Interviewer: The surface this binder covers is a patch of strands and loops where greasy side chains sit beside charged ones. It belongs to a DUF3006 domain-containing protein from Exiguobacterium, and the binder is a nanobody. Residues are numbered sequentially along each chain shown, not by an antibody scheme.

Target: MVTFTGYIVELEPTRMRVAPNLDANPFDGIVFHWEEPLREDETPLAVGQQVRVEHDEKMTRSLPPQATAHRIDVL

Starting binder: QVQLVESGGGLVQAGGSLRLSCAASRSKESPLVMGWYRQAPGKQRELVADIFINGLIIYADSVKGRFTIARDNAKNTAYLQMNSLKPEDTAVYYCNASPDSDYDNWLWGQGTQVTVSS

Modelled complex:
Amino acid sequence: MVTFTGYIVELEPTRMRVAPNLDANPFDGIVFHWEEPLREDETPLAVGQQVRVEHDEKMTRSLPPQATAHRIDVL
Amino acid sequence: QVQLVESGGGLVQAGGSLRLSCAASRSKESPLVMGWYRQAPGKQRELVADIFINGLIIYADSVKGRFTIARDNAKNTAYLQMNSLKPEDTAVYYCNASPDSDYDNWLWGQGTQVTVSS
Repeated sequence: MVTFTGYIVELEPTRMRVAPNLDANPFDGIVFHWEEPLREDETPLAVGQQVRVEHDEKMTRSLPPQATAHRIDVL
Repeated sequence: QVQLVESGGGLVQAGGSLRLSCAASRSKESPLVMGWYRQAPGKQRELVADIFINGLIIYADSVKGRFTIARDNAKNTAYLQMNSLKPEDTAVYYCNASPDSDYDNWLWGQGTQVTVSS
């Protein structure tokens, strides 16, 4: 299991890009995607939040890499 | 053909440190990703650390805070500093490089034994 901590810099309903810094360029960070209802009973995500994401080891070998999130915690 | 040349393994007591190196010889360009995977007897090969050409670093949770990966793109070389080693870190460590986004071009080193005695 792999955990990544960073800031939400782009956000869509079941996809987000999380980067180490808020002033990230488009290639920084990791794009996470997930299936509903991963966060059914939780406060909505927002750009600028710091999150900890648990994800698979498997990631695309791209910039940014893409991975499947299994847990998202707002810090 | 690009070849991965590994070095730095060995036997160390628990709490000790080792530094692994992996050079991507004959590569004209820096690999998109360099990293290490490890395999203990009877287990599947697992991620240890990846470092992307843009500086993104991913660690397995089991090594965070103890291992540090870095790369020198001028030498096409990655380094894994392993501190606070535990017997559970005993494995063959395989350097991995991905020259581009094509999954079929994953390259593997021949492996370096790391043994941590209690």

What holds the two together at the outset?

Designer: No one has measured binding here; the structures and the effects of each mutation are both a prediction model's output. In the starting model, the binder's Asp50 forms a salt bridge with the target's Arg61, and Leu32, Val33, Ser98 and Trp106 also lie against that arginine. Phe52 and Leu56 cover greasy target residues, including Pro65. Asp61 and Lys64, in the binder's framework, hold the target's first strand near Thr3.

Interviewer: The first candidate is I57T, in CDR2. What does Ile57 do?

Designer: Very little: it just grazes the target's Phe4. With threonine, predicted affinity is lower, so the start remains the running best. Thr57 has no reliably modelled position. Threonine is more polar than isoleucine, which may suit a spot near Phe4 less well, but so slight a contact explains little.

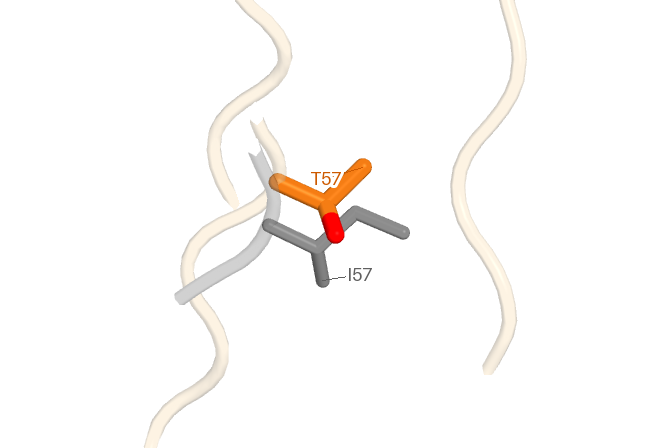
I57T in close-up, with the old side chain gray and the new one orange; target residues are blue in these views, but none is close enough to be drawn here. The close-ups each come from a single predicted structure, whose polar contacts are dashed; the discussion ignores those that don't recur across predictions.

Interviewer: One position along, I58F. What is there before the change?

Designer: Ile58 rests against the target's Met59. The phenylalanine candidate ranks lower, and the mutation is dropped. The model can't settle the new side chain with confidence. Phenylalanine is bulkier than isoleucine, so size is the likely problem.

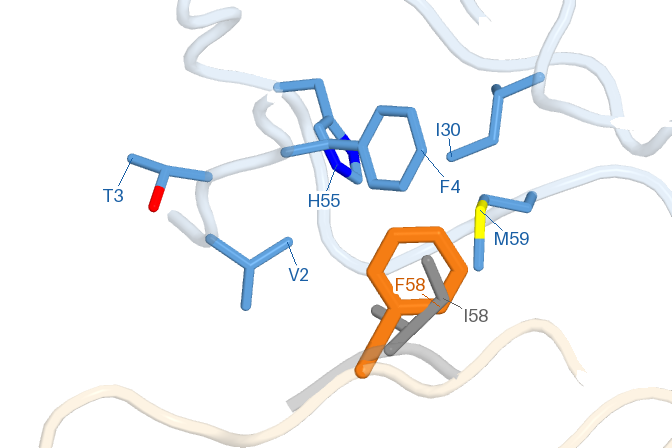
I58F beside the target's Phe4, Ile30 and Met59.

Interviewer: Next is F52W, also in CDR2. One aromatic replaces another.

Designer: Phe52 lies against the target's Leu63 and Pro65. With tryptophan the modelled interface improves, and this candidate becomes the running best. Trp52 keeps both contacts, adds Met59, and its side chain hydrogen-bonds to the backbone of Ser62. A larger aromatic that can also hydrogen-bond probably suits this mixed surface better.

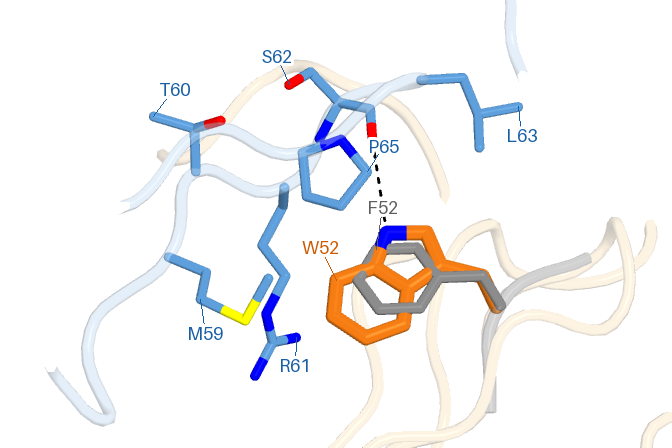
F52W against the target's Met59, Ser62, Leu63 and Pro65.

Interviewer: Now CDR3, with W106E. What would be given up?

Designer: Trp106 packs against the target's Arg61. Replacing it with glutamate makes predicted affinity much higher, and the mutation is carried forward. Glu106 itself only brushes Arg61. Elsewhere, the side chain of Tyr103 now hydrogen-bonds to Arg61 and to the backbone of Met59, while Asn96 loses its hydrogen bond to Arg61. A negative charge near a positive one is the plausible benefit, though no salt bridge is modelled.

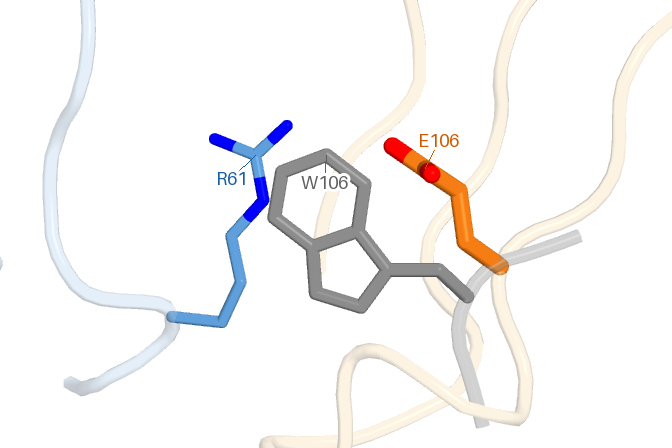
W106E near the target's Arg61.

Interviewer: The following candidate pairs Y103L with E106G.

Designer: Tyr103 has the two hydrogen bonds just described and packs on Arg61; Glu106 makes only light contact there. Predicted binding is greatly reduced, so neither mutation is kept. Leu103 barely reaches Arg61, and Gly106 has no lasting contact. The pair removes both a hydrogen-bonding side chain and a negative charge near Arg61, but this candidate can't say which loss matters more.

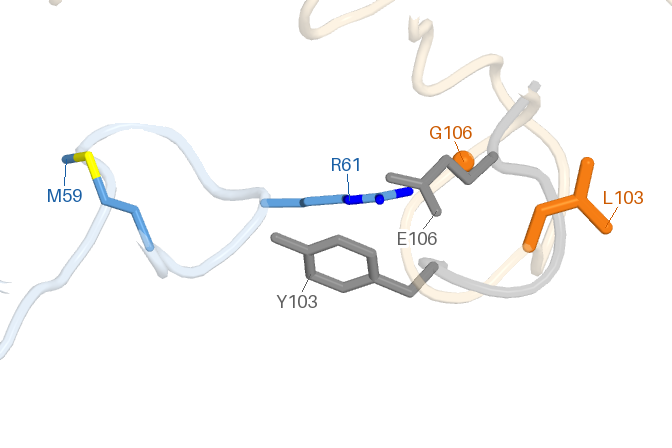
Y103L and E106G near the target's Met59 and Arg61.

Interviewer: What about D50W, at the salt bridge?

Designer: Asp50 is the residue paired with Arg61. The tryptophan version ranks lower, and the running best stands. Trp50 packs on Met59 and Arg61, and Glu106 picks up a salt bridge to the arginine, but the binder's Asp61 loses its contacts with the target's Met1. Tryptophan has no charge to offer Arg61, which probably costs more than the added packing returns.

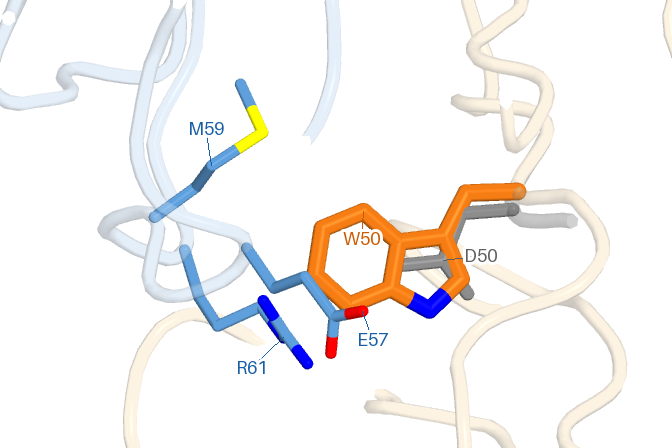
D50W by the target's Met59 and Arg61.

Interviewer: Then S98Q in CDR3, one polar side chain for another.

Designer: Ser98 hydrogen-bonds to Arg61 and packs on it. With glutamine, the modelled interface deteriorates badly, so serine stays. Gln98 still packs on Arg61 but without the hydrogen bond, and Val33 loses its packing there. Glutamine is much larger than serine, and the space may be too tight.

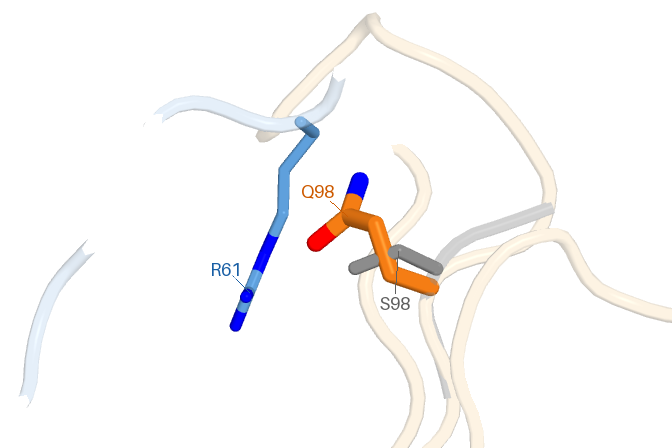
S98Q beside the target's Arg61.

Interviewer: N54L puts a greasy residue in CDR2.

Designer: Asn54 packs on the target's Leu63 in the running best. Predicted affinity is lower with leucine, and the mutation is not retained. Leu54 still touches Leu63, and Ile58 now reaches Met59, but Asp50 loses its salt bridge with Arg61. That lost charge pairing may be the cost; the contact at position 54 itself looks little changed.

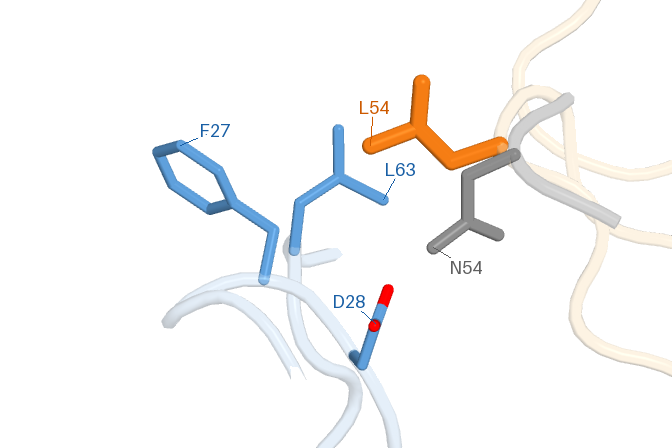
N54L near the target's Phe27, Asp28 and Leu63.

Interviewer: Two mutations come next, L32E in CDR1 and Y59T in CDR2.

Designer: Leu32 packs on Arg61 and Leu63, while Tyr59 merely grazes Val2. This candidate ranks far lower, and the running best is unchanged. Glu32 keeps Leu63 but not Arg61, Thr59 still only grazes Val2, and Tyr103 loses its hydrogen bond to Arg61. A charged side chain against greasy Leu63 is a likely mismatch, though the two mutations aren't separated.

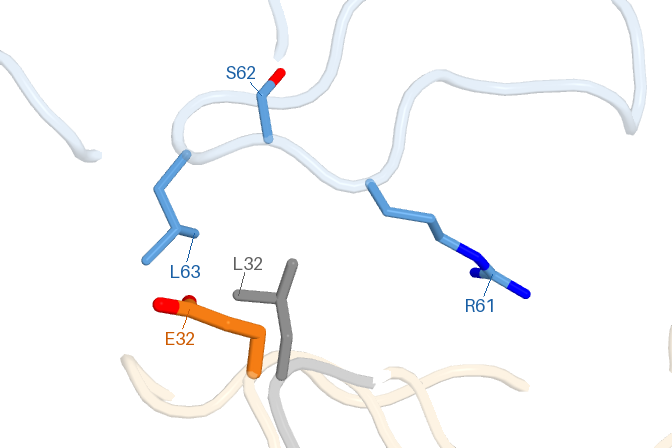
L32E near the target's Arg61, Ser62 and Leu63.

Interviewer: Back to position 52, this time with W52I.

Designer: Trp52 packs on Met59 and Pro65 in the running best. Predicted binding is sharply reduced by isoleucine, so tryptophan remains. The model finds no dependable placement for Ile52. Isoleucine is smaller and not aromatic, so it probably leaves this surface poorly covered.

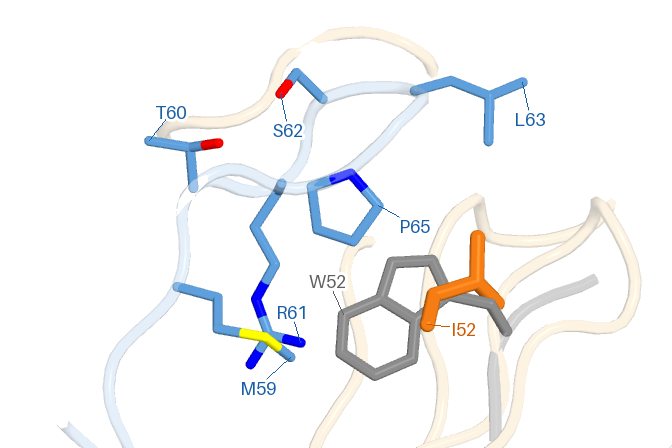
W52I against the target's Met59, Leu63 and Pro65.

Interviewer: Another pair: V33L in CDR1 and Y59H in CDR2.

Designer: Val33 packs on Arg61, and Tyr59 has its faint contact with Val2. The modelled interface deteriorates, and both mutations are set aside. Leu33 and His59 keep the contacts of the residues they replace. Around them, Asp50 loses its salt bridge with Arg61 while Glu106 gains one, and Ser98 no longer packs there. Leucine's extra size may disturb the crowd around Arg61, but the pairing leaves that unproven.

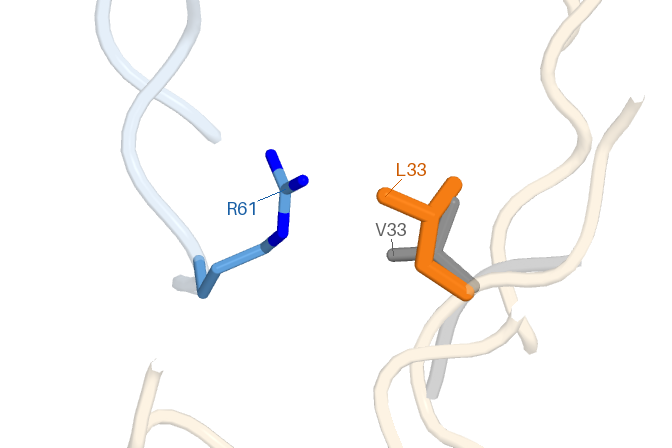
V33L near the target's Arg61.

Interviewer: I53V and D100N are tried together. What do those residues touch?

Designer: Hardly anything: Ile53 skims Leu63, and Asp100 skims Arg61. Even so, the candidate ranks lower and isn't adopted. The new side chains make the same faint contacts. Tyr103 loses its hydrogen bond to Arg61, while Asn96 gains one and Glu106 forms a salt bridge. D100N does remove a negative charge near Arg61, but the contacts don't settle the cause.

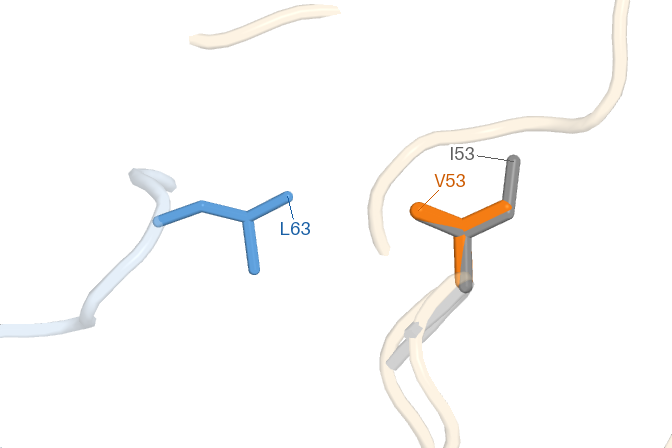
I53V near the target's Leu63.

Interviewer: S98D returns to the serine, now offering a negative charge to Arg61.

Designer: Ser98 still has its hydrogen bond and packing there. Predicted affinity is lower with aspartate, so serine is kept. Asp98 packs on Arg61, and Glu106 gains a salt bridge with it, but Asp50 loses its own and Tyr103 loses both hydrogen bonds. Opposite charge alone evidently doesn't rescue this position, perhaps because aspartate is also larger than serine.

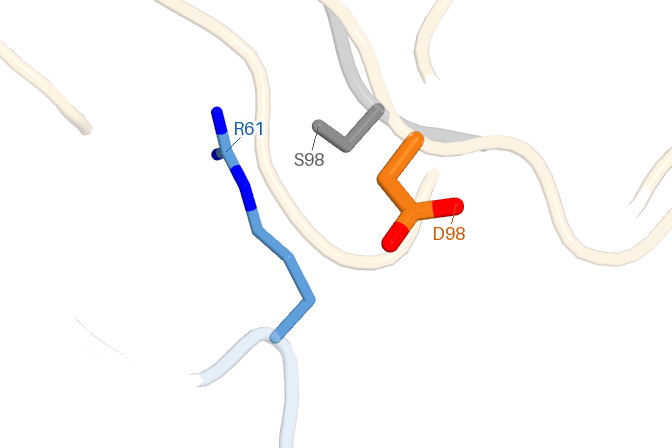
S98D beside the target's Arg61.

Interviewer: And S98L, at the same spot?

Designer: The same two serine contacts are at stake. Predicted binding is much reduced, and the running best carries on. Leu98 isn't placed with any confidence. Leucine is bigger than serine and can't hydrogen-bond through its side chain, so it probably fails on both counts.

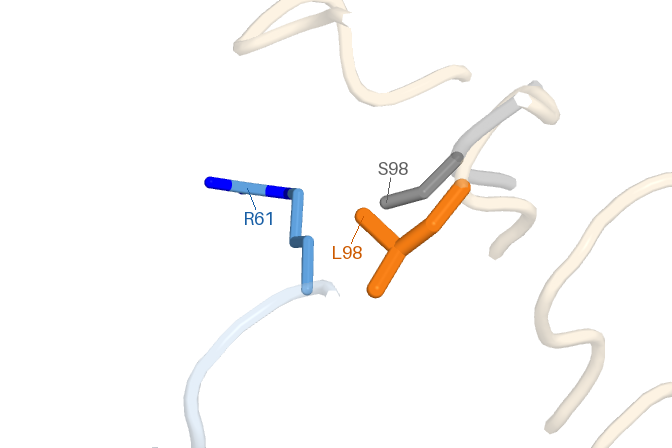
S98L beside the target's Arg61.

Interviewer: Y59I tests position 59 by itself.

Designer: Tyr59 only grazes Val2. Predicted binding is essentially unchanged, and the running best keeps its tyrosine. Ile59 touches Val2 just as lightly; Ile58 gains Met59, while Asp61 loses its contacts with Met1. A side chain with so little contact probably has little influence.

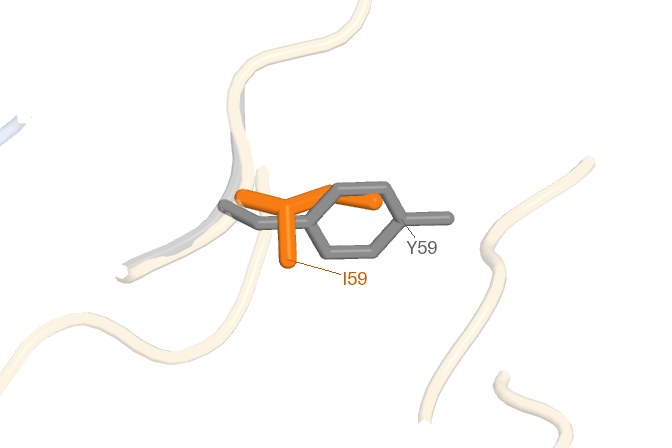
Y59I in CDR2, where no target residue is close enough to be drawn.

Interviewer: Next, I58P joins E106D.

Designer: Ile58 now packs on Phe4, and Glu106 sits lightly by Arg61. The candidate ranks far lower, and neither mutation survives. Neither new side chain has a trustworthy position. Proline's rigid ring may fit poorly at 58, whereas aspartate keeps the negative charge at 106, but the two effects can't be separated.

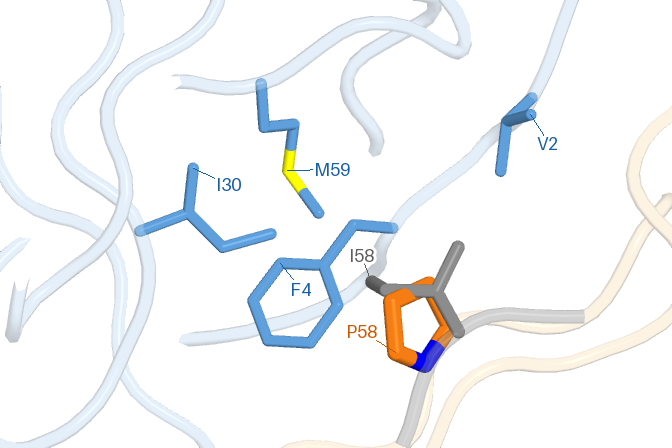
I58P near the target's Phe4, Ile30 and Met59.

Interviewer: V33T comes with Y103R. What changes hands?

Designer: Val33 packs on Arg61; Tyr103 packs there too, with hydrogen bonds to Arg61 and the Met59 backbone. Predicted affinity is lower, so the running best holds. Thr33 keeps its packing. Arg103 keeps the Met59 bond and the packing, but sets a positive charge close to Arg61. That repulsion is a likely cost, though V33T could contribute.

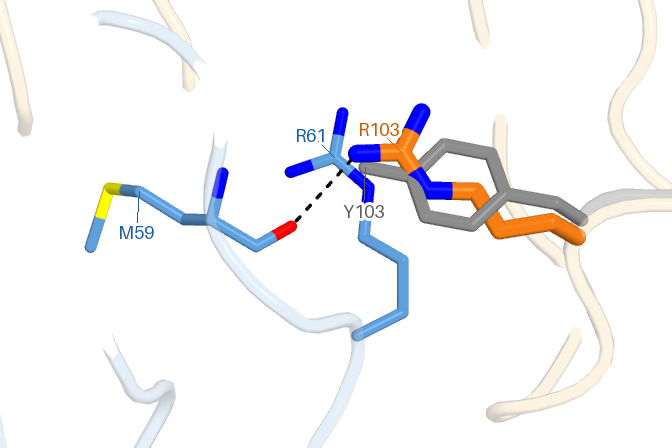
Y103R near the target's Met59 and Arg61.

Interviewer: Y103P changes that tyrosine alone.

Designer: It puts all of those Tyr103 contacts at risk. Yet predicted binding is about the same, and the running best is left as it was. Pro103 makes no lasting contact, but Tyr37 gains a hydrogen bond to Arg61, Trp52 regains one to the Ser62 backbone, and Ile58 packs on Met59. Those gains may offset the loss.

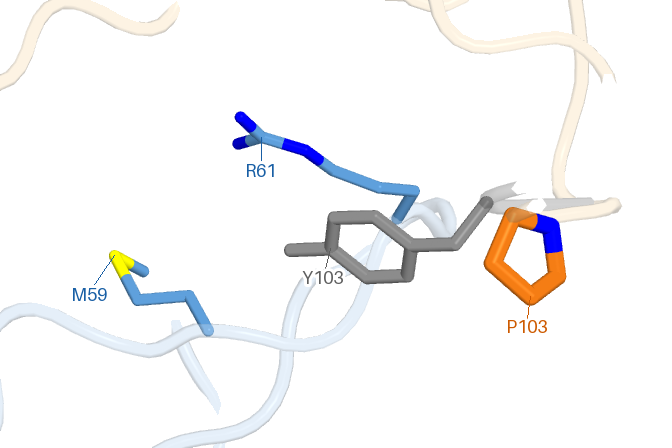
Y103P near the target's Met59 and Arg61.

Interviewer: Now S30P in CDR1 with I58V in CDR2.

Designer: Ser30 has no steady contact, and Ile58 packs on Phe4. The modelled interface improves, and this candidate becomes the running best. Pro30 still touches nothing steadily. Val58 packs on Met59, Trp52 hydrogen-bonds to the Ser62 backbone, and Leu56 reaches Gly29. Valine is greasy like isoleucine but smaller, which may ease the fit; the credit remains shared with S30P.

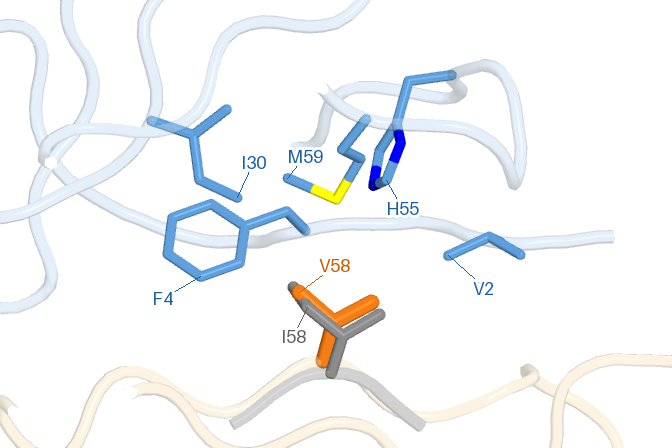
I58V near the target's Phe4, Ile30 and Met59.

Interviewer: Which design finishes on top?

Designer: That last one, carrying S30P, F52W, I58V and W106E. Its predicted affinity is far higher than the start's.

Final binder: QVQLVESGGGLVQAGGSLRLSCAASRSKEPPLVMGWYRQAPGKQRELVADIWINGLIVYADSVKGRFTIARDNAKNTAYLQMNSLKPEDTAVYYCNASPDSDYDNELWGQGTQVTVSS

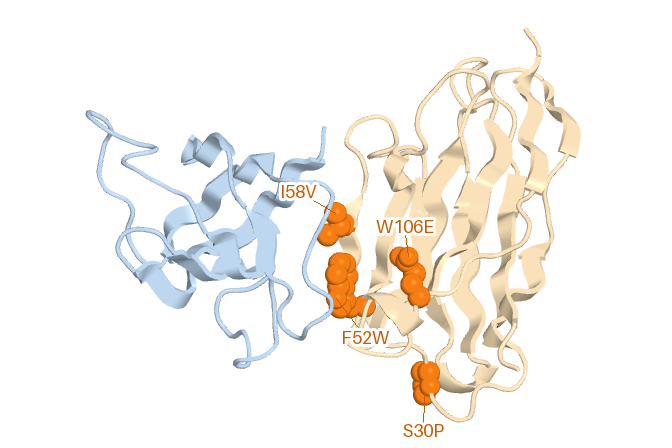
The whole complex, with the target pale blue, the binder pale orange, and orange spheres marking the changed side chains at positions 30, 52, 58 and 106.

Interviewer: So what does this target want from a binder?

Designer: Above all, the predictions favor a careful answer to the target's Arg61. They favor a negative charge at 50, and glutamate over tryptophan at 106. Position 98 favors small, polar serine: glutamine, aspartate and leucine, all larger, all rank lower. Tyrosine at 103 makes good contacts but isn't indispensable, since proline does about as well; arginine there looks unwise, though it was tried only alongside V33T.

Over Met59, Leu63 and Pro65, position 52 wants a large aromatic, with tryptophan ahead of phenylalanine and isoleucine far behind. Position 58 seems to want a compact, greasy side chain: phenylalanine ranks lower, while valine and proline were tested only in pairs. Asparagine is preferred to leucine at 54, and isoleucine to threonine at 57. Leucine at 32 and valine at 33 are best left alone, although their replacements never came singly. Position 59 tolerates isoleucine.

Leu56, Asp61 and Lys64 hold the greasy patch and the first strand in the final model, but no mutation tests them. What to avoid, then, is bulk at 98, loss of the aromatic at 52, and loss of the negative charge at 50.